Researcher: The target is the subtilisin inhibitor domain-containing protein from Streptosporangium saharense: MRTVKIVATVLTLTAATMPSPLSGAVSESAVTLSLSVGDSPARSVLLRCDRDDSRPSFATACGMLGRFGGDLTRMTYDIDMICDEERVPHTVSASGTWEGRAVRFEHTYDNRCELTALTGPVFSF

The starting antibody Fv, numbered sequentially along each chain, is: VH: QITLKESGPTLVKPTQTLTLTCTFSGFSFDTSGVIISWIRQPPGKALEWLASIDYSDKKLNNPSLKSRLTVTKDTSKNQVVLTMTNMDPVDTATYYCARSGSIIGDGPRLYVWGQGTLVTVSS VL: DIQMTQSPSSLSTSVGDRVTITCRASQGILHLLAWYQQKPGKAPKLLIYAASNLQSGVASRFSGSGSGTDFTFTISSLQPEDVATYFCQQTSVYPRTFGQGTKLEIK

Predicted starting complex, target first:
């Protein structure tokens, strides 16, 4: 008389973990801004507009972007400003997400005055 | 109602200096954001921007005309004056003054032109 | 300087037709383009600003579109009073520059 015991091997299933709550994906507004002046190395900041931020410059830049729905091609600040500065190229870019939508922008302005006339405080870092 | 009107000589000789006056009404040039520009149009050709002056006395001339251009304002007379030196027959054109303003800050802004004045440069 | 190239240089069409005029900038100007109408012997009149915004008091048959370097001006249904020359202007940088114009006539 042989008693056969079946030993059940417990397979630990690693549950596929869903990402944390999707509130960030629906309301995410995080944009990397970059500025290069002439031959100088580019400078970059991560602008987060999907949370409170105590830094005044980020709040102002977020407000500017909010006015234009994150569409940097539509930004204007003081479009009729007379700019008599010499040409020093200001190359800027923006990449990331605004209210869940992709943002990609790149443009070169002839000088700081032209950059300010169109973008105001957004690239003032 | 905003109006602009150009005045000055209609005939000048080559090498002479042209002086044109833009007289405006319906606004004060002390108002923030106001810019007065001079634009010309040779017969059958494109419009060409010449110079601009703003309320704070910032000025800019078209670099293609080098230092031939001077723009000044007289706020007490509601006038902007264009001076253009060393006139040549190729400078024969209708000369306009026009007001610009902020496209966003003013909402639907009136972009107002004077009626223009034809200046002929000939001996 | 930014060169503005208009096409066509002239156009003859019938009342009620759709009219399309194009303007190309030699470099990117974002949306910073205006369209003007100039009737013979008159100063230019602003129709469209910032590529697509209709100036106050301008008929709704006029419209504009585009960004970057390529822009389009449209009259949805040509009227007899629309006989004029049409110009684009870039408002992105100084010097402000104009297209050479498109002369519009009725057959």
């Amino acid at each position: 008389m042989r008693t056969v015991k079946i030993v059940a091997t417990v397979l630990t299933l690693t549950a596929a973990t869903m990402p944390s709550p999707l509130s960030g994906a629906v309301s995410e507004s995080a944009v990397t801004l970059s500025l290069s002046v002439g031959d100088s190395p580019a400078r970059s900041v991560l602008l987060r507009c999907d949370r409170d931020d105590s830094r005044p410059s980020f709040a102002t830049a977020c407000g500017m972007l909010g006015r234009f729905g994150g569409d940097l091609t539509r930004m204007t600040y003081d479009i009729d400003m007379i700019c008599d500065e010499e040409r020093v190229p200001h190359t800027v870019s923006a990449s990331g997400t605004w209210e869940g939508r992709a943002v990609r922008f790149e443009h070169t302005y002839d000088n700081r005055c032209e950059l300010t006339a169109l973008t105001g405080p957004v690239f003032s870092f | 109602q905003i109006t602009l009107k150009e005045s000055g000589p209609t005939l000048v000789k080559p090498t002479q200096t042209l002086t044109l006056t833009c007289t405006f009404s319906g606004f004060s040039f002390d108002t923030s954001g106001v810019i007065i520009s001079w634009i010309r149009q040779p017969p059958g050709k494109a419009l060409e921007w010449l110079a601009s002056i703003d309320y704070s006395d910032k000025k800019l001339n078209n670099p293609s005309l080098k230092s031939r251009l001077t723009v000044t304002k007289d706020t007490s007379k509601n006038q902007v004056v264009l001076t253009m030196t060393n006139m040549d027959p190729v400078d024969t054109a209708t000369y306009y003054c026009a007001r610009s303003g902020s496209i966003i800050g003013d909402g639907p802004r009136l972009y107002v032109w004077g009626q223009g004045t034809l200046v002929t440069v000939s001996s | 300087d930014i060169q503005m190239t208009q096409s066509p240089s002239s156009l003859s069409t019938s009342v009620g037709d759709r009219v399309t005029i194009t303007c190309r900038a030699s470099q990117g100007i974002l949306h910073l383009l205006a369209w003007y109408q100039q009737k013979p012997g008159k100063a230019p009149k602003l129709l469209i600003y910032a590529a697509s915004n209709l100036q106050s008091g301008v008929a709704s048959r006029f419209s504009g579109s585009g960004s970057g370097t390529d822009f389009t001006f449209t009259i949805s249904s040509l009227q007899p009073e629309d006989v004029a020359t049409y110009f684009c202007q870039q408002t992105s940088v100084y010097p402000r520059t104009f297209g050479q114009g498109t002369k519009l006539e009725i057959k």

Modeller: All structures and outcomes here are computed predictions, with no binding measured.

Researcher: The first variant is light L32M, in CDR-L1. The starting design has no reliable pose, so the leucine's contacts are unknown. Is the prediction better, worse or a tie?

Modeller: Worse. Methionine is longer and more flexible than leucine, but this variant cannot be placed reliably either, so no contact explains the drop.

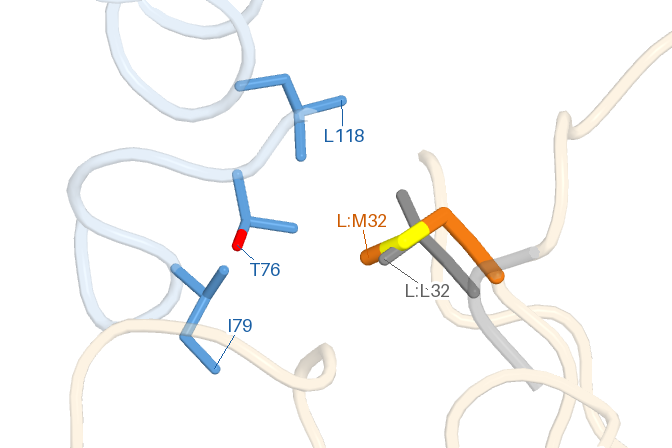
Light L32M is shown near target T76, I79 and L118, with the old side chain gray, the new one orange and target residues blue. Here and below, any dashes link polar atoms that lie close in one sampled model; the description keeps to bonds found in a majority of the models.

Researcher: Heavy K58W replaces a CDR-H2 lysine whose partners are also unknown. Is it predicted to favour binding?

Modeller: No, it is predicted to be unfavourable. A positive charge gives way to a bulky aromatic ring, but the pose is too uncertain to say which matters.

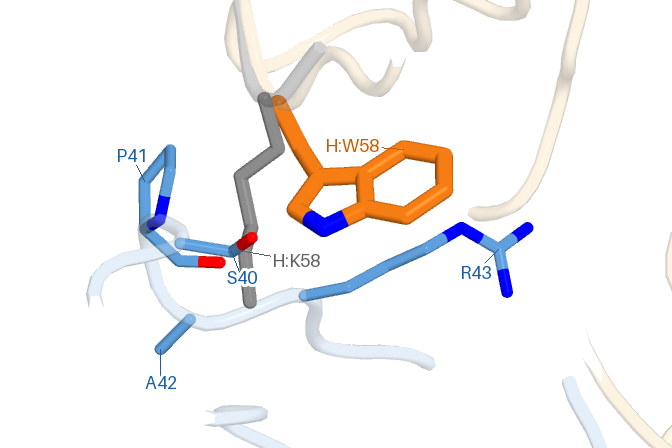
Heavy K58W is shown near target S40, P41, A42 and R43, with the old binder laid onto the new pose.

Researcher: Light H31Y changes a CDR-L1 histidine with no assignable contacts. Does predicted affinity go up or down?

Modeller: Down. Tyrosine brings a larger ring, but without a dependable pose the cause stays open.

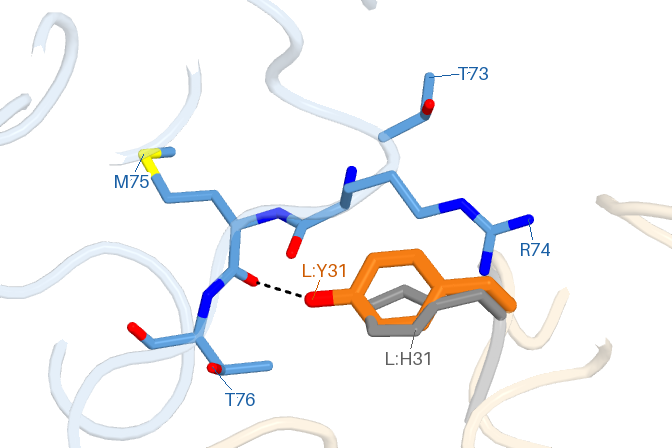
Light H31Y is shown near target T73, R74, M75 and T76.

Researcher: Heavy S100R replaces a CDR-H3 serine, its contacts equally uncertain. Does it make a better predicted binder?

Modeller: No, it is about the same. The long, charged side chain leaves the docking unresolved, and the starting design remains the incumbent.

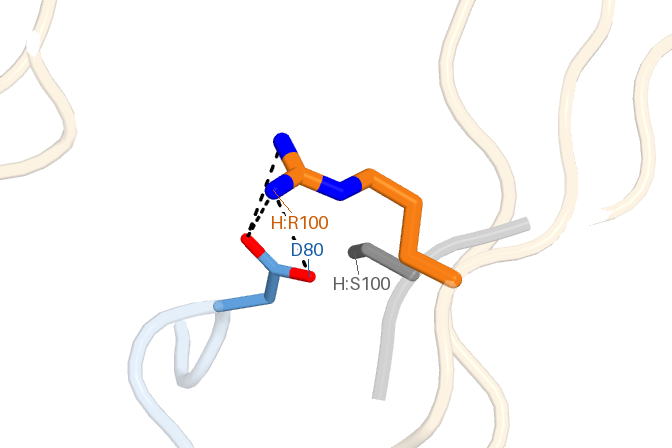
Heavy S100R is shown near target D80, with the old binder laid onto the new pose.

Researcher: Heavy I35R puts a charge in place of a CDR-H1 isoleucine with unknown partners. Is it a predicted downgrade?

Modeller: Yes, a downgrade. The complex is still too uncertain to show why.

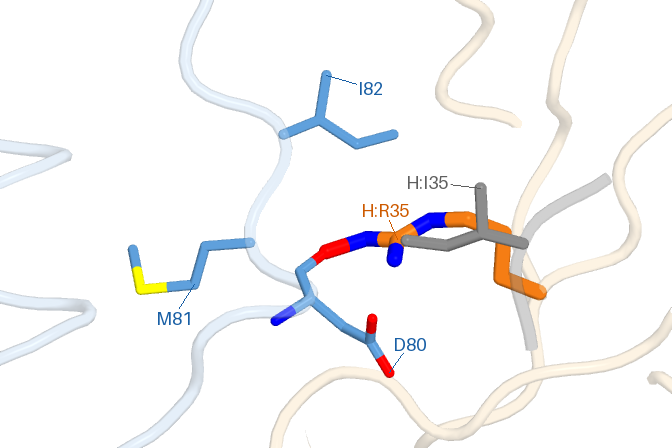
Heavy I35R is shown near target D80, M81 and I82.

Researcher: Heavy D54T removes a negative charge from CDR-H2, again with no contacts to go on. How does its predicted affinity compare with the incumbent's?

Modeller: It falls short. No trustworthy pose emerges to explain the loss, and the starting design stays.

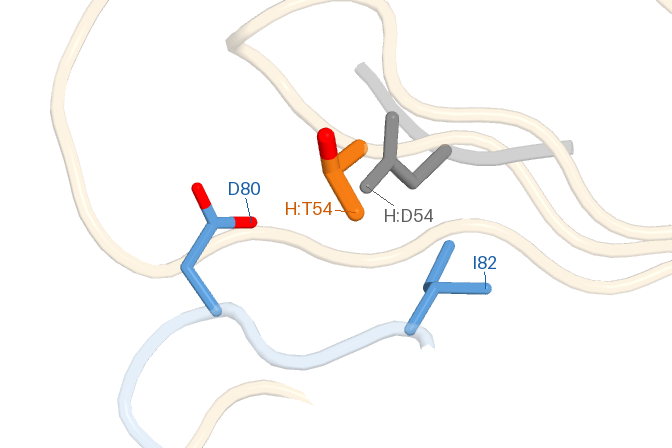
Heavy D54T is shown near target D80 and I82.

Researcher: Light T91K replaces a CDR-L3 threonine whose contacts are unresolved. Is the prediction better, worse or a tie?

Modeller: Better. The complex now has a credible pose, in which light K91 forms a salt bridge with target D80. Lysine's reach and positive charge probably give the binder an anchor that threonine cannot. This variant becomes the incumbent.

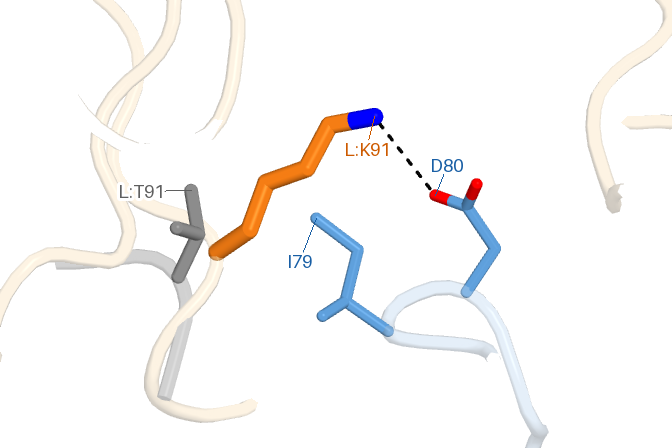
Light T91K is shown near target I79 and D80.

Researcher: On that background, heavy G101N changes a CDR-H3 glycine whose backbone hydrogen-bonds to target D80. Is it favourable for predicted binding?

Modeller: It is neutral. The asparagine only grazes target D80. Heavy K58 gains a hydrogen bond to the backbone of target I82, while heavy I35 loses its packing against target M81 and light H31 its bond to the backbone of target M75. These shifts may roughly cancel, and the glycine stays.

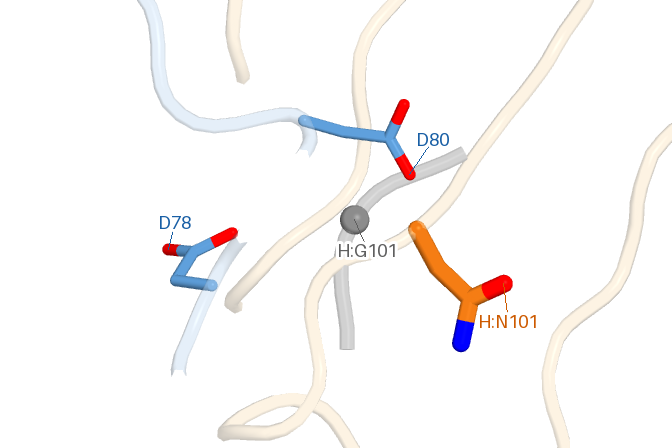
Heavy G101N is shown near target D78 and D80.

Researcher: Next is light H31N. In the incumbent, this histidine hydrogen-bonds to the backbone of target T73, R74 and M75 and rests against target R74 and T76. Does predicted affinity rise or fall?

Modeller: It falls, and the pose becomes uncertain again. Since tyrosine also fares worse, on the starting background, histidine's particular size and ring nitrogens may suit this stretch of backbone.

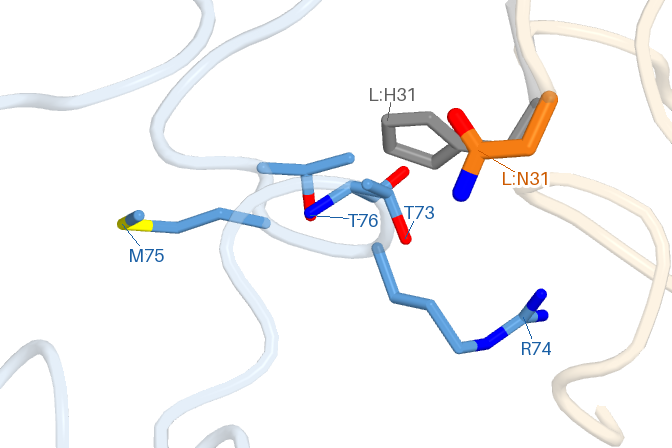
Light H31N is shown near target T73, R74, M75 and T76, with the variant laid onto the earlier design's pose.

Researcher: Light R96V replaces a CDR-L3 arginine that hydrogen-bonds to the backbone of target I79. Does it make a better predicted binder?

Modeller: No, a worse one. Valine keeps no consistent contact with the target, probably because its side chain is short and cannot donate a hydrogen bond.

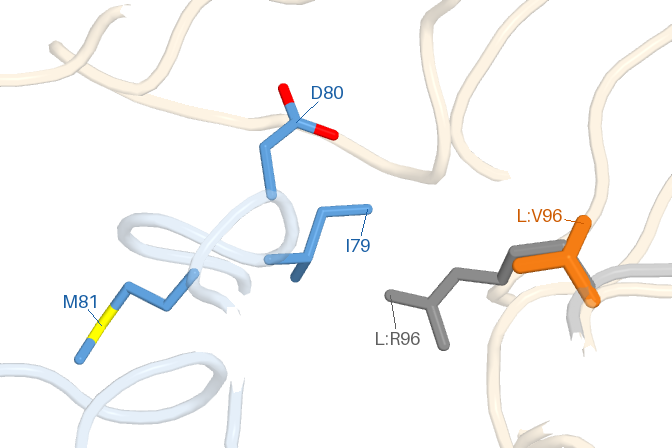
Light R96V is shown near target I79, D80 and M81.

Researcher: Light L30R changes a CDR-L1 leucine lying against H107, on a target strand. Is it a predicted downgrade?

Modeller: No, an upgrade. Arginine keeps that packing and adds a hydrogen bond to target H107. Elsewhere, heavy K58 gains a salt bridge with target D84, heavy S100 a hydrogen bond to target D80, and light Y49 contact with target T76, while heavy Y111 stops packing against target D80. A long chain with a polar tip plausibly suits the histidine, though the wider adjustments may contribute. The mutation joins light T91K in the incumbent.

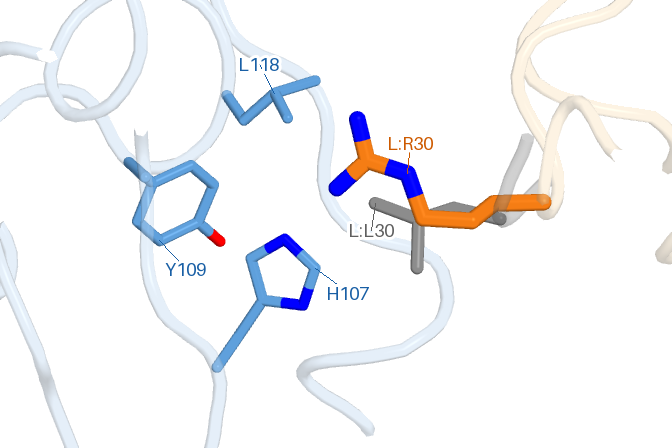
Light L30R is shown near target H107, Y109 and L118.

Researcher: Heavy L60F enlarges a CDR-H2 leucine that just brushes target I82. How does its predicted affinity compare with the incumbent's?

Modeller: It falls short. Phenylalanine makes the same marginal contact, so the contacts do not account for the drop.

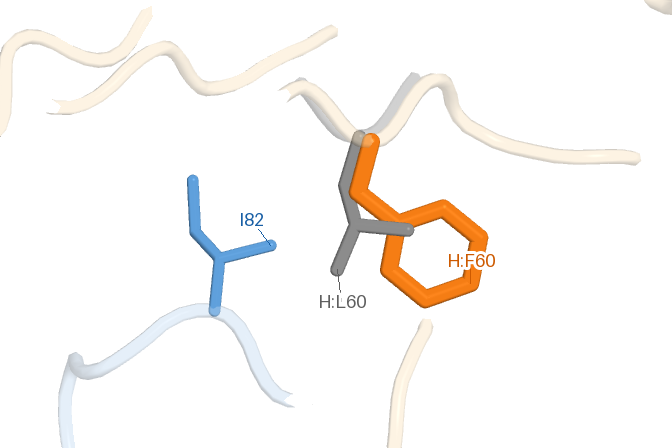
Heavy L60F is shown near target I82.

Researcher: Heavy G101L returns to the CDR-H3 glycine, which now only skims target D78. Is the prediction better, worse or a tie?

Modeller: Worse. Leucine has no more contact with target D78 than glycine does. Asparagine is tolerated here, so the trouble may be a greasy side chain beside an acidic loop, more than the loss of glycine itself.

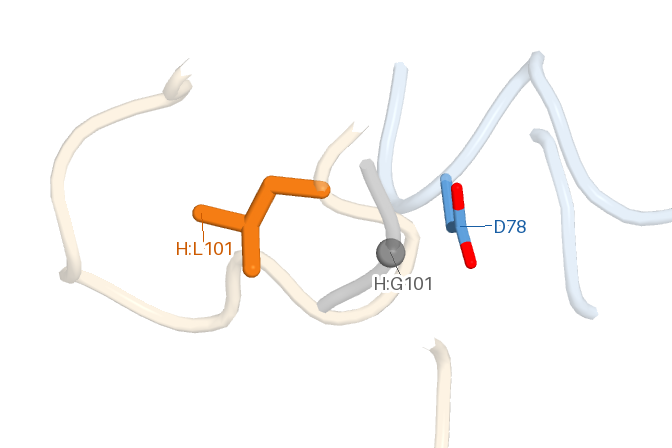
Heavy G101L is shown near target D78.

Researcher: Heavy S102W replaces a CDR-H3 serine that sits against target Y77. Is it favourable for predicted binding?

Modeller: It is neither favourable nor harmful. Tryptophan finds no lasting contact, while light H31 gains packing against target M75, perhaps compensating. The serine stays.

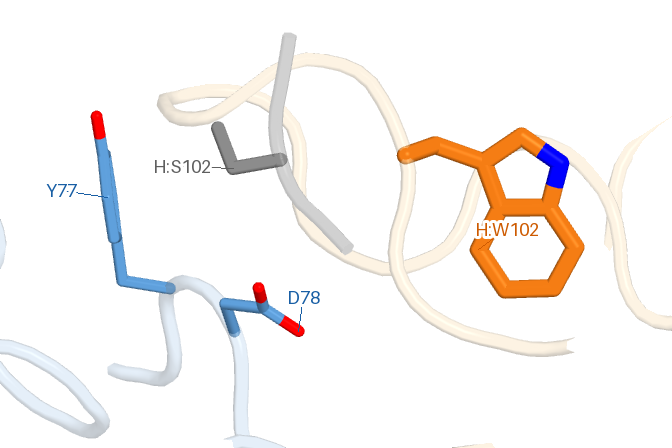
Heavy S102W is shown near target Y77 and D78.

Researcher: Heavy I35T changes the CDR-H1 isoleucine, which now lies against target D80 and M81. Does predicted affinity go up or down?

Modeller: Up, by a large margin. Threonine still packs against target D80 and adds a hydrogen bond to its backbone. Heavy I103 also gains packing against target R67 and Y77, plus a backbone-to-backbone hydrogen bond with the latter. A smaller polar residue may let CDR-H3 settle closer, which would also fit the poorer result for bulky arginine on the starting background. The mutation is kept.

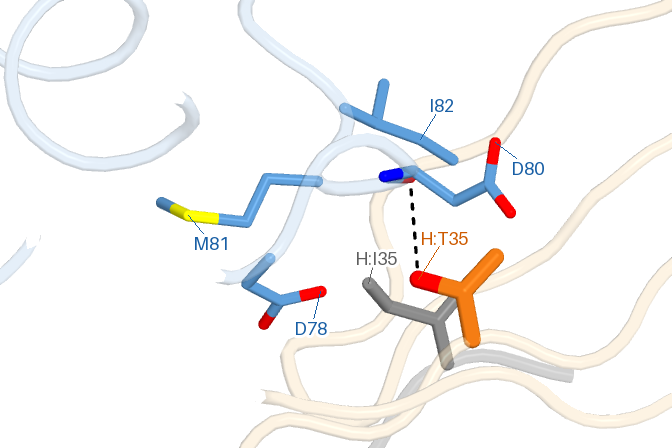
Heavy I35T is shown near target D78, D80, M81 and I82.

Researcher: Which design is best overall?

Modeller: The one combining light L30R/T91K with heavy I35T. It is predicted to bind far better than the start, with a confidently modelled interface: VH: QITLKESGPTLVKPTQTLTLTCTFSGFSFDTSGVTISWIRQPPGKALEWLASIDYSDKKLNNPSLKSRLTVTKDTSKNQVVLTMTNMDPVDTATYYCARSGSIIGDGPRLYVWGQGTLVTVSS VL: DIQMTQSPSSLSTSVGDRVTITCRASQGIRHLLAWYQQKPGKAPKLLIYAASNLQSGVASRFSGSGSGTDFTFTISSLQPEDVATYFCQQKSVYPRTFGQGTKLEIK

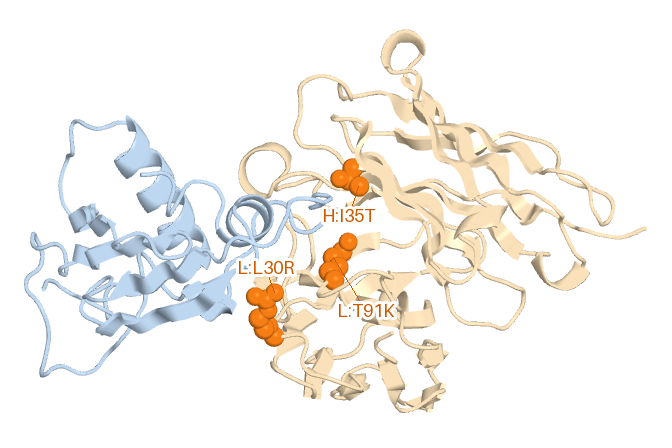
The whole final complex is shown with the target pale blue, the binder pale orange and the side chains that differ from the start as orange spheres.

Researcher: What does this target want from a binder?

Modeller: The predictions favour positive charges and hydrogen-bonding groups around the loop containing target D80. Light K91 and R96 form salt bridges with that aspartate, heavy S100 hydrogen-bonds to it, and light Y94 and the small, polar heavy T35 bond to its backbone.

Around that centre, they favour histidine at light 31 for the backbone of target T73 and M75, arginine at light 30 for target H107, and lysine at heavy 58 for target D84. Hydrophobic packing comes from light L32 against target I79 and L118, and from heavy I103 and I104 around target Y77, though no variant tests those two isoleucines.

The predictions argue against replacing light H31 or stripping light R96 of its polar reach. They also disfavour methionine at light 32, arginine at heavy 35, threonine at heavy 54, and larger hydrophobic side chains at heavy 58, 60 and 101.